Antibody side chains at the surface of a bacterial EIIB protein

The target is the oligo-beta-mannoside-specific EIIB component of Bacillus subtilis, part of a phosphotransferase system for sugar uptake.

Target sequence: MKKILLACSSGMSTSLLVTKMKEYAQSIGEEAEIWAVGQDKAKEDMRKADAVLIGPQMSFLKSELQKEADQYNIQVEVIDMMAYGMADGKKAYEQALSLMVNQ

Starting antibody Fv: VH: EVQLVESGGGLVQPGGSLRLSCAASGFTFSDYNYNWVRQAPGKGLEWVGEIQNKDHKYTTHYAESVKGRFTISRDDSKNSLYLQMNSLKTEDTAVYYCARTNLTYDGGGYQDFGIDPWGQGTTVTVSS VL: DIVMTQTPLSLSVTPGQPASISCKSSQSLLFGNIADFLNWVLQKPGQSPQRLIYEGTKRDSGVPDRFSGSGSGTDFTLKISRVEAEDVGVYYCMQSYDPPTFGQGTKLEIK

The two are predicted to dock like this:
Amino acid sequence: MKKILLACSSGMSTSLLVTKMKEYAQSIGEEAEIWAVGQDKAKEDMRKADAVLIGPQMSFLKSELQKEADQYNIQVEVIDMMAYGMADGKKAYEQALSLMVNQ
Amino acid sequence: EVQLVESGGGLVQPGGSLRLSCAASGFTFSDYNYNWVRQAPGKGLEWVGEIQNKDHKYTTHYAESVKGRFTISRDDSKNSLYLQMNSLKTEDTAVYYCARTNLTYDGGGYQDFGIDPWGQGTTVTVSS
Amino acid sequence: DIVMTQTPLSLSVTPGQPASISCKSSQSLLFGNIADFLNWVLQKPGQSPQRLIYEGTKRDSGVPDRFSGSGSGTDFTLKISRVEAEDVGVYYCMQSYDPPTFGQGTKLEIK
């Protein structure tokens, strides 16, 4: 089971993107746990995840969150702006998968 | 009938605590996210915080003005939403409303991107 | 935070005449080419807020058709084609894109 954390502000935009990502994962026969938390919970929750995506509104936190995530061998990246703005669940999910390809 | 009803408001001194409840009926409570919104006397509406459903791990978010003092919780078995308010200030005096976020995560069910219904409100007065 | 700006803040209207309220957001509320996450609510005197319009333009069930919402992105308008005495109250626009924020409200009065 793949575990993807979104570090995003609350709201329907985030909820909808998570839903679209789950729908895509299901459509290709993959089981995924995908959830979103705010800035205050991101460091705590990232140890439960295989990859972390950051919402565009919180992009300034990338360096701080990556520093924490390094302890768990987890990659952190800002969600592709077009994927976020278009609620593109496939593109966002594939971006998260690309972060899981560790050496 | 889809309905939200707040209770638990009252008079409390600065520094005190109070717990508000919001009882839901007429729909499947566990499917939705919920908001607390307040309105100070003679003022506009101000968002206080939200709690998400189980699929989103019951995550909470708060307005900066209440962070660290207020805690939102829910009990899906009792169809109830709660607001625990600690370290109350006179600025917290308001009518408090609960409101449902209509988007559900059941794989393409109801697709309303708004907030409805609103409860009737419960009044909190923080005064010495 | 997404800032919501309403104009006018007060409106005095003769019954039967039209009314128009503008709402501007500090960023686009159109998400995913799916919907504008903009709501209009009415708070009648002594009552709780009641939703009129969702997704910028869609009228809620039971809302009279003299109410209409228009606009997209950052600029939205609520129109009442013929104001009635029961329409008095404070109208708020609010966004549901991020944690909800509200306009300052527009008080509608009958003159």

The site centers on the target's S9–G11 loop and the following helix, which presents M12, S13, S15 and L16. Around them lie E33 and W35 on a strand and Y84 on another helix. Antibody residues carry a VH or VL label, target residues carry none, and numbering runs sequentially along each chain. All structures and binding changes here are computed by a model, not measured.

1. Q: VH H56 rests against V18, and VH L103 against S15 and L16. What happens with VH H56F and VH L103F together?

A: The variant ranks about level with the parent sequence, meaning the best design so far, and is set aside. VH F56 adds contact with S15, while VH F103 adds M12 and T19. Covering more of the helix brings no clear gain here.

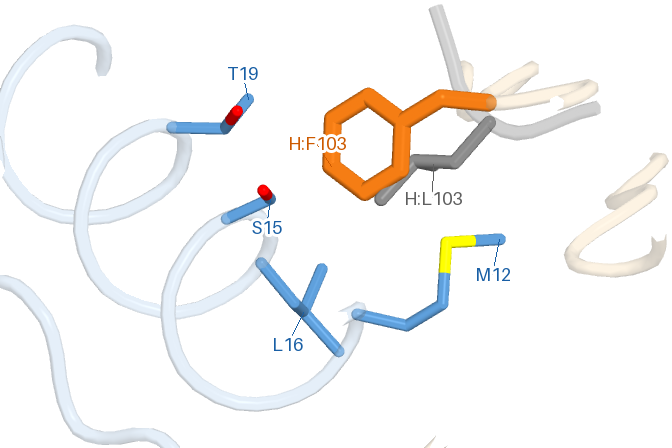
VH L103F beside M12, S15, L16 and T19, with the old side chain gray, the new one orange and target residues blue. Dashes in these pictures mark polar contacts in a single prediction; a bond that most other predictions lack is treated as absent in the text.

2. Q: VH Y105 touches T19, while VH G107 has no stable target contact. How do VH Y105T and VH G107S fare?

A: Predicted binding hardly moves, so the parent sequence stays. The threonine still reaches T19, and the serine finds no lasting partner. The aromatic ring at VH 105 appears dispensable in this setting.

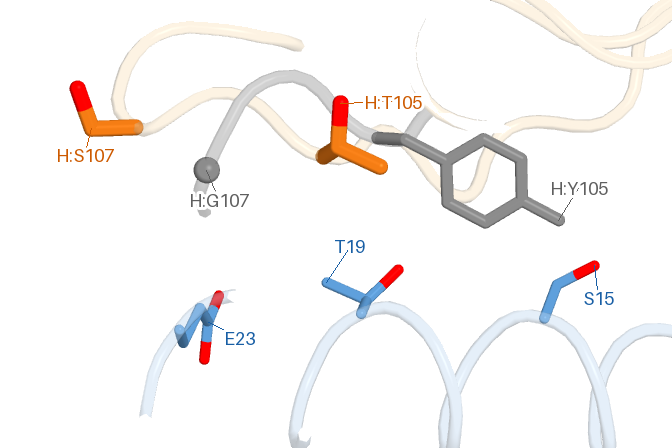
VH Y105T and VH G107S, shown with S15, T19 and E23.

3. Q: VH G114 only grazes M12, and VL F31 nestles among S13, L16, Y84 and A87. What do VH G114F and VL F31V do?

A: This variant ranks far lower and is dropped. The model cannot place it reliably on the target, so its contacts are unknown. Valine may be too small to bridge the two helices, phenylalanine may crowd the space that glycine leaves, or both.

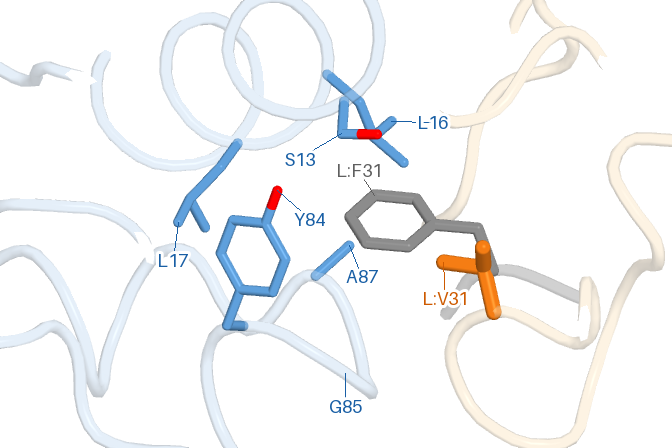
VL F31V among S13, L16, L17, Y84, G85 and A87.

4. Q: VH L103 lies against S15 and L16, while VL S96 touches M12 and shares a backbone hydrogen bond with it. What comes of pairing VH L103F with VL S96L?

A: The result is a better predicted binder and becomes the parent sequence. VH F103 contacts M12, L16 and T19, and VL L96 keeps both the packing and the backbone bond to M12. A more hydrophobic enclosure plausibly suits the methionine. Variant 1 contains VH L103F without a gain, which hints at a role for the leucine, but neither replacement is tested alone.

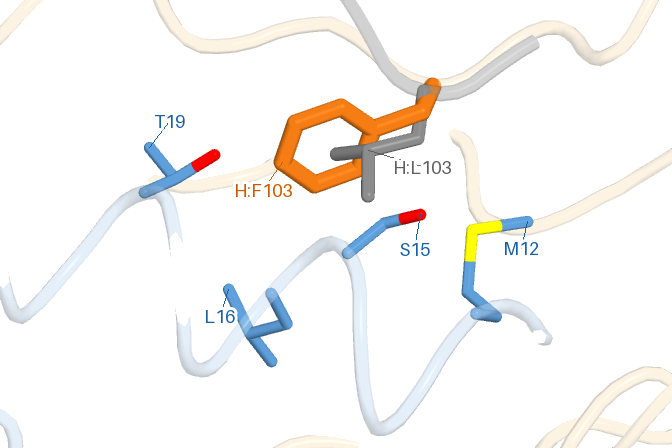
VH L103F, shown with M12, S15, L16 and T19.

5. Q: VL Y97, in CDR-L3, leans on S13 and Y84 and hydrogen-bonds to S13 through its backbone. What is the effect of VL Y97F?

A: The ranking is essentially unchanged, and tyrosine stays. Phenylalanine preserves the same packing and backbone bonds, suggesting that the hydroxyl contributes little.

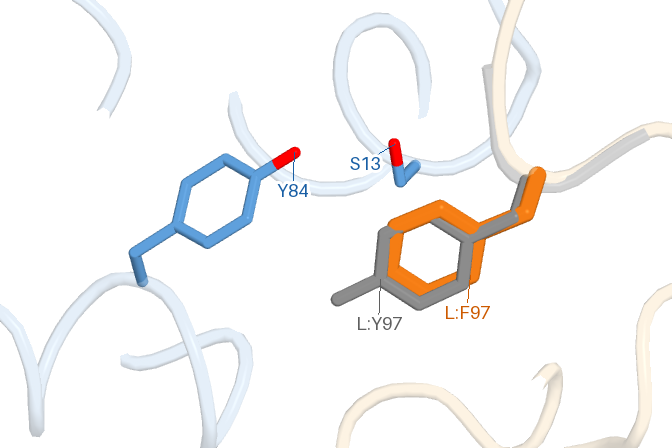
VL Y97F next to S13 and Y84.

6. Q: VH F113, in CDR-H3, contacts M12 and L16. Where does VH F113N rank?

A: It comes out about even with the parent sequence and is not adopted. Asparagine still touches M12 but loses L16, and VH T101 slips off M12. The contacts do not explain why these losses cost so little.

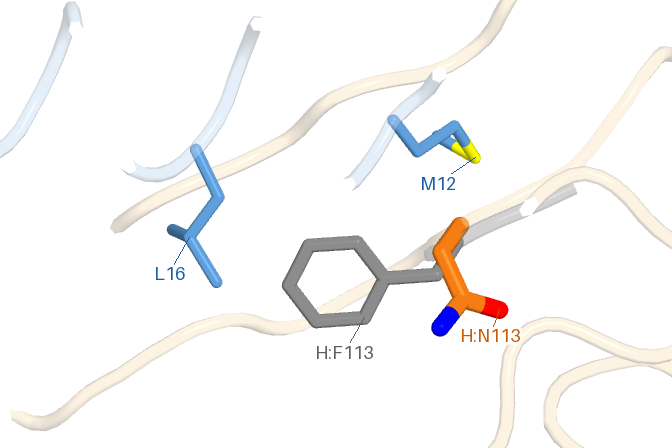
VH F113N beside M12 and L16.

7. Q: In CDR-H2, VH D55 makes a backbone hydrogen bond to K22, while VH K57 lies along E33 and W35 and forms a salt bridge with E33. How about VH D55N with VH K57S?

A: The pair gives a poorer predicted binder and is discarded. VH N55 keeps the bond to K22, but VH S57 has no consistent hold on the target. Losing the lysine's charge and reach is a likely cause, though the two replacements are not separated.

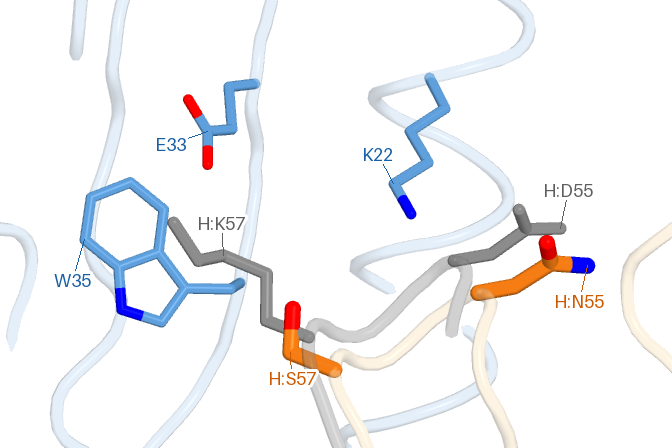
VH D55N and VH K57S, shown with K22, E33 and W35.

8. Q: VH F103 covers M12, L16 and T19, and VL F37 sits against M12 and S13. What follows from VH F103Y plus VL F37V?

A: The variant ranks much lower, so both phenylalanines remain. No dependable bound arrangement emerges. Tyrosine might push a hydroxyl into a nonpolar spot, and valine might leave a gap beside M12; either could be responsible.

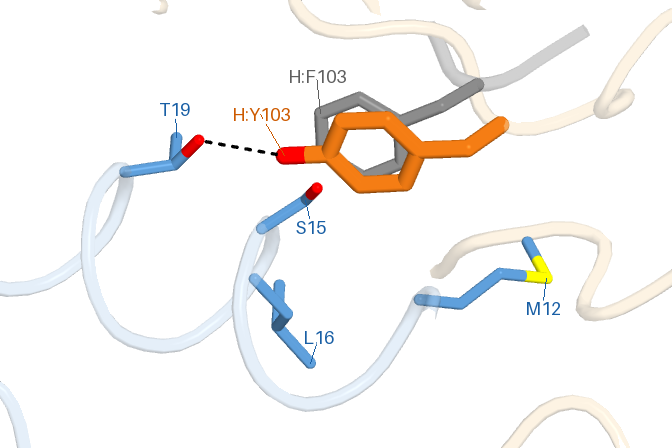
VH F103Y near M12, S15, L16 and T19.

9. Q: VH H56 still rests on V18. What does VH H56F do on its own?

A: It ranks slightly higher and joins the parent sequence. The new ring contacts S15 as well as V18, and VH Q52 gains a hydrogen bond to S15. A nonpolar ring probably suits the valine a little better. The benefit may depend on context, since variant 1 shows none.

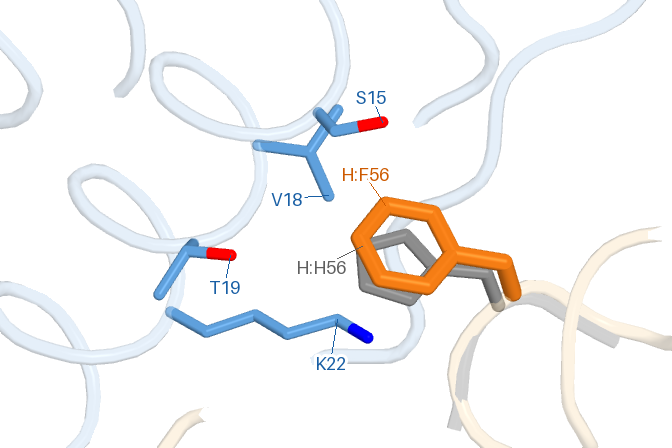
VH H56F alongside S15, V18, T19 and K22.

10. Q: VH G114 makes only glancing contact with M12. How does VH G114I compare?

A: It is a far poorer predicted binder, and glycine is retained. The modelled complex is too uncertain to read contacts from. CDR-H3 may need glycine's small size or backbone freedom here, which would also fit variant 3.

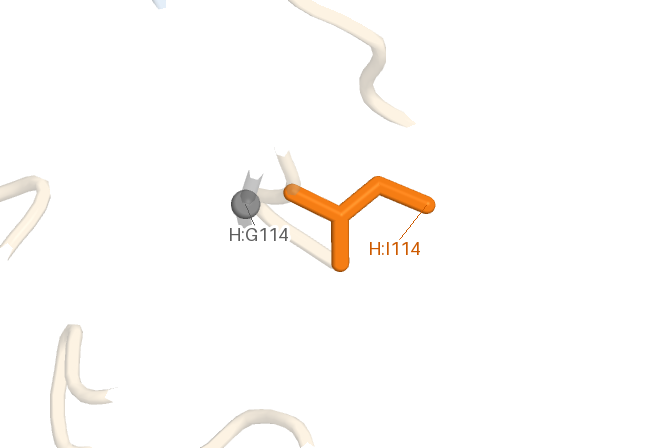
VH G114I, with the old binder laid onto the new pose and no target residue close enough to draw.

11. Q: VL Y97 presses against S13 and holds it through backbone hydrogen bonds. What changes with VL Y97N?

A: The variant ranks lower and is left behind. Asparagine touches S13 and hydrogen-bonds to it, but the backbone bonds disappear. Because phenylalanine preserves them in variant 5, an aromatic ring probably helps position this stretch of backbone.

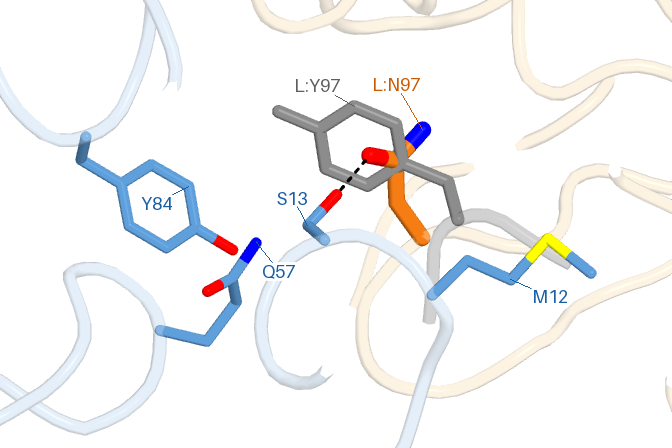
VL Y97N, shown with M12, S13, Q57 and Y84.

12. Q: VH K57 pairs with E33 and lies on W35, while VH F113 touches M12. What is the result of VH K57V and VH F113V?

A: Predicted binding is far poorer, and the parent sequence stands. There is no trustworthy model of the contacts. Valine cannot form the salt bridge, and its branched shape may fit badly at VH 113 even though asparagine is tolerated there. The share due to each is unknown.

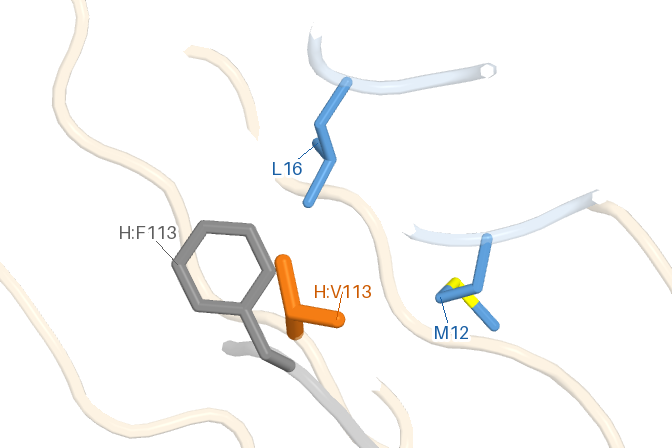
VH F113V next to M12 and L16.

13. Q: VH K57 again starts with its E33 salt bridge and W35 contact. How does VH K57N alone perform?

A: It probably ranks lower, though with some doubt, and lysine stays. Asparagine keeps the W35 contact and offers E33 a hydrogen bond in place of the salt bridge. That suggests the positive charge is useful, consistent with variants 7 and 12.

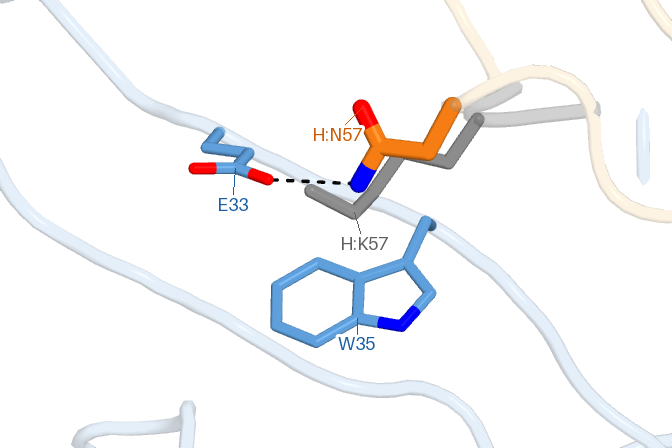
VH K57N beside E33 and W35.

14. Q: VH T104 has no regular partner on the target, and VL P99 sits against S10. What happens with VH T104Y and VL P99A?

A: The variant ranks higher, and both replacements are kept. VL A99 forms a backbone-to-backbone hydrogen bond with S10. VH Y104 makes no lasting contact, and neighboring VH Y105 lets go of T19 and E23. Alanine has the backbone NH that proline lacks, which could explain the gain, but an indirect effect of the new tyrosine cannot be excluded.

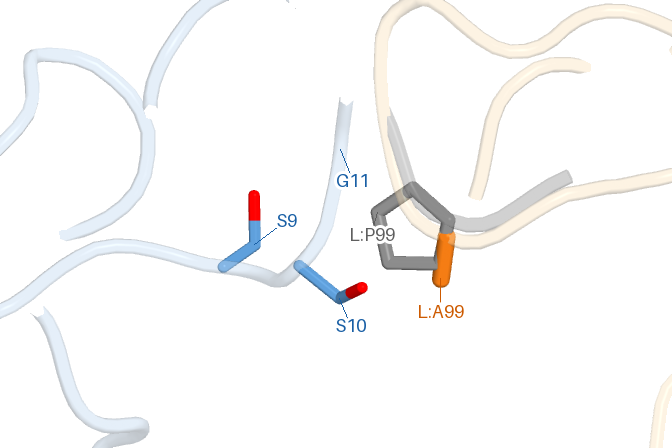
VL P99A against S9, S10 and G11.

Variant 14 is the best design overall, carrying VH H56F, VH L103F, VH T104Y, VL S96L and VL P99A. It ranks far higher than the starting antibody, and its interface is predicted with moderate confidence.

Final sequence: VH: EVQLVESGGGLVQPGGSLRLSCAASGFTFSDYNYNWVRQAPGKGLEWVGEIQNKDFKYTTHYAESVKGRFTISRDDSKNSLYLQMNSLKTEDTAVYYCARTNFYYDGGGYQDFGIDPWGQGTTVTVSS VL: DIVMTQTPLSLSVTPGQPASISCKSSQSLLFGNIADFLNWVLQKPGQSPQRLIYEGTKRDSGVPDRFSGSGSGTDFTLKISRVEAEDVGVYYCMQLYDAPTFGQGTKLEIK

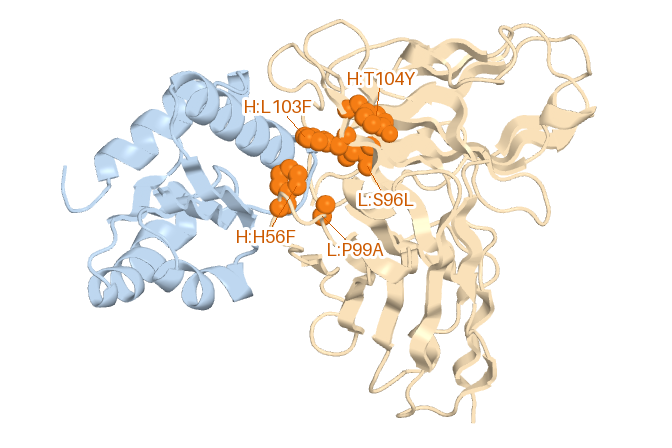
The whole final complex, with the target pale blue, the binder pale orange and side chains that differ from the start as orange spheres.

For this target, the predictions favor a hydrophobic surround for M12 and L16, supplied by VH F103, VL F31, VL F37 and VL L96, with VH F56 covering V18. They also favor a CDR-L3 backbone that can hydrogen-bond to S10, M12 and S13, with an aromatic residue at VL 97 and, in the best design, alanine at VL 99. Facing E33 and W35, the long, positively charged lysine at VH 57 appears preferable.

The predictions argue against bulk at VH 114, asparagine at VL 97 and, more tentatively, short neutral residues at VH 57. Trading an interface phenylalanine for valine also looks risky, although that evidence comes entirely from paired replacements.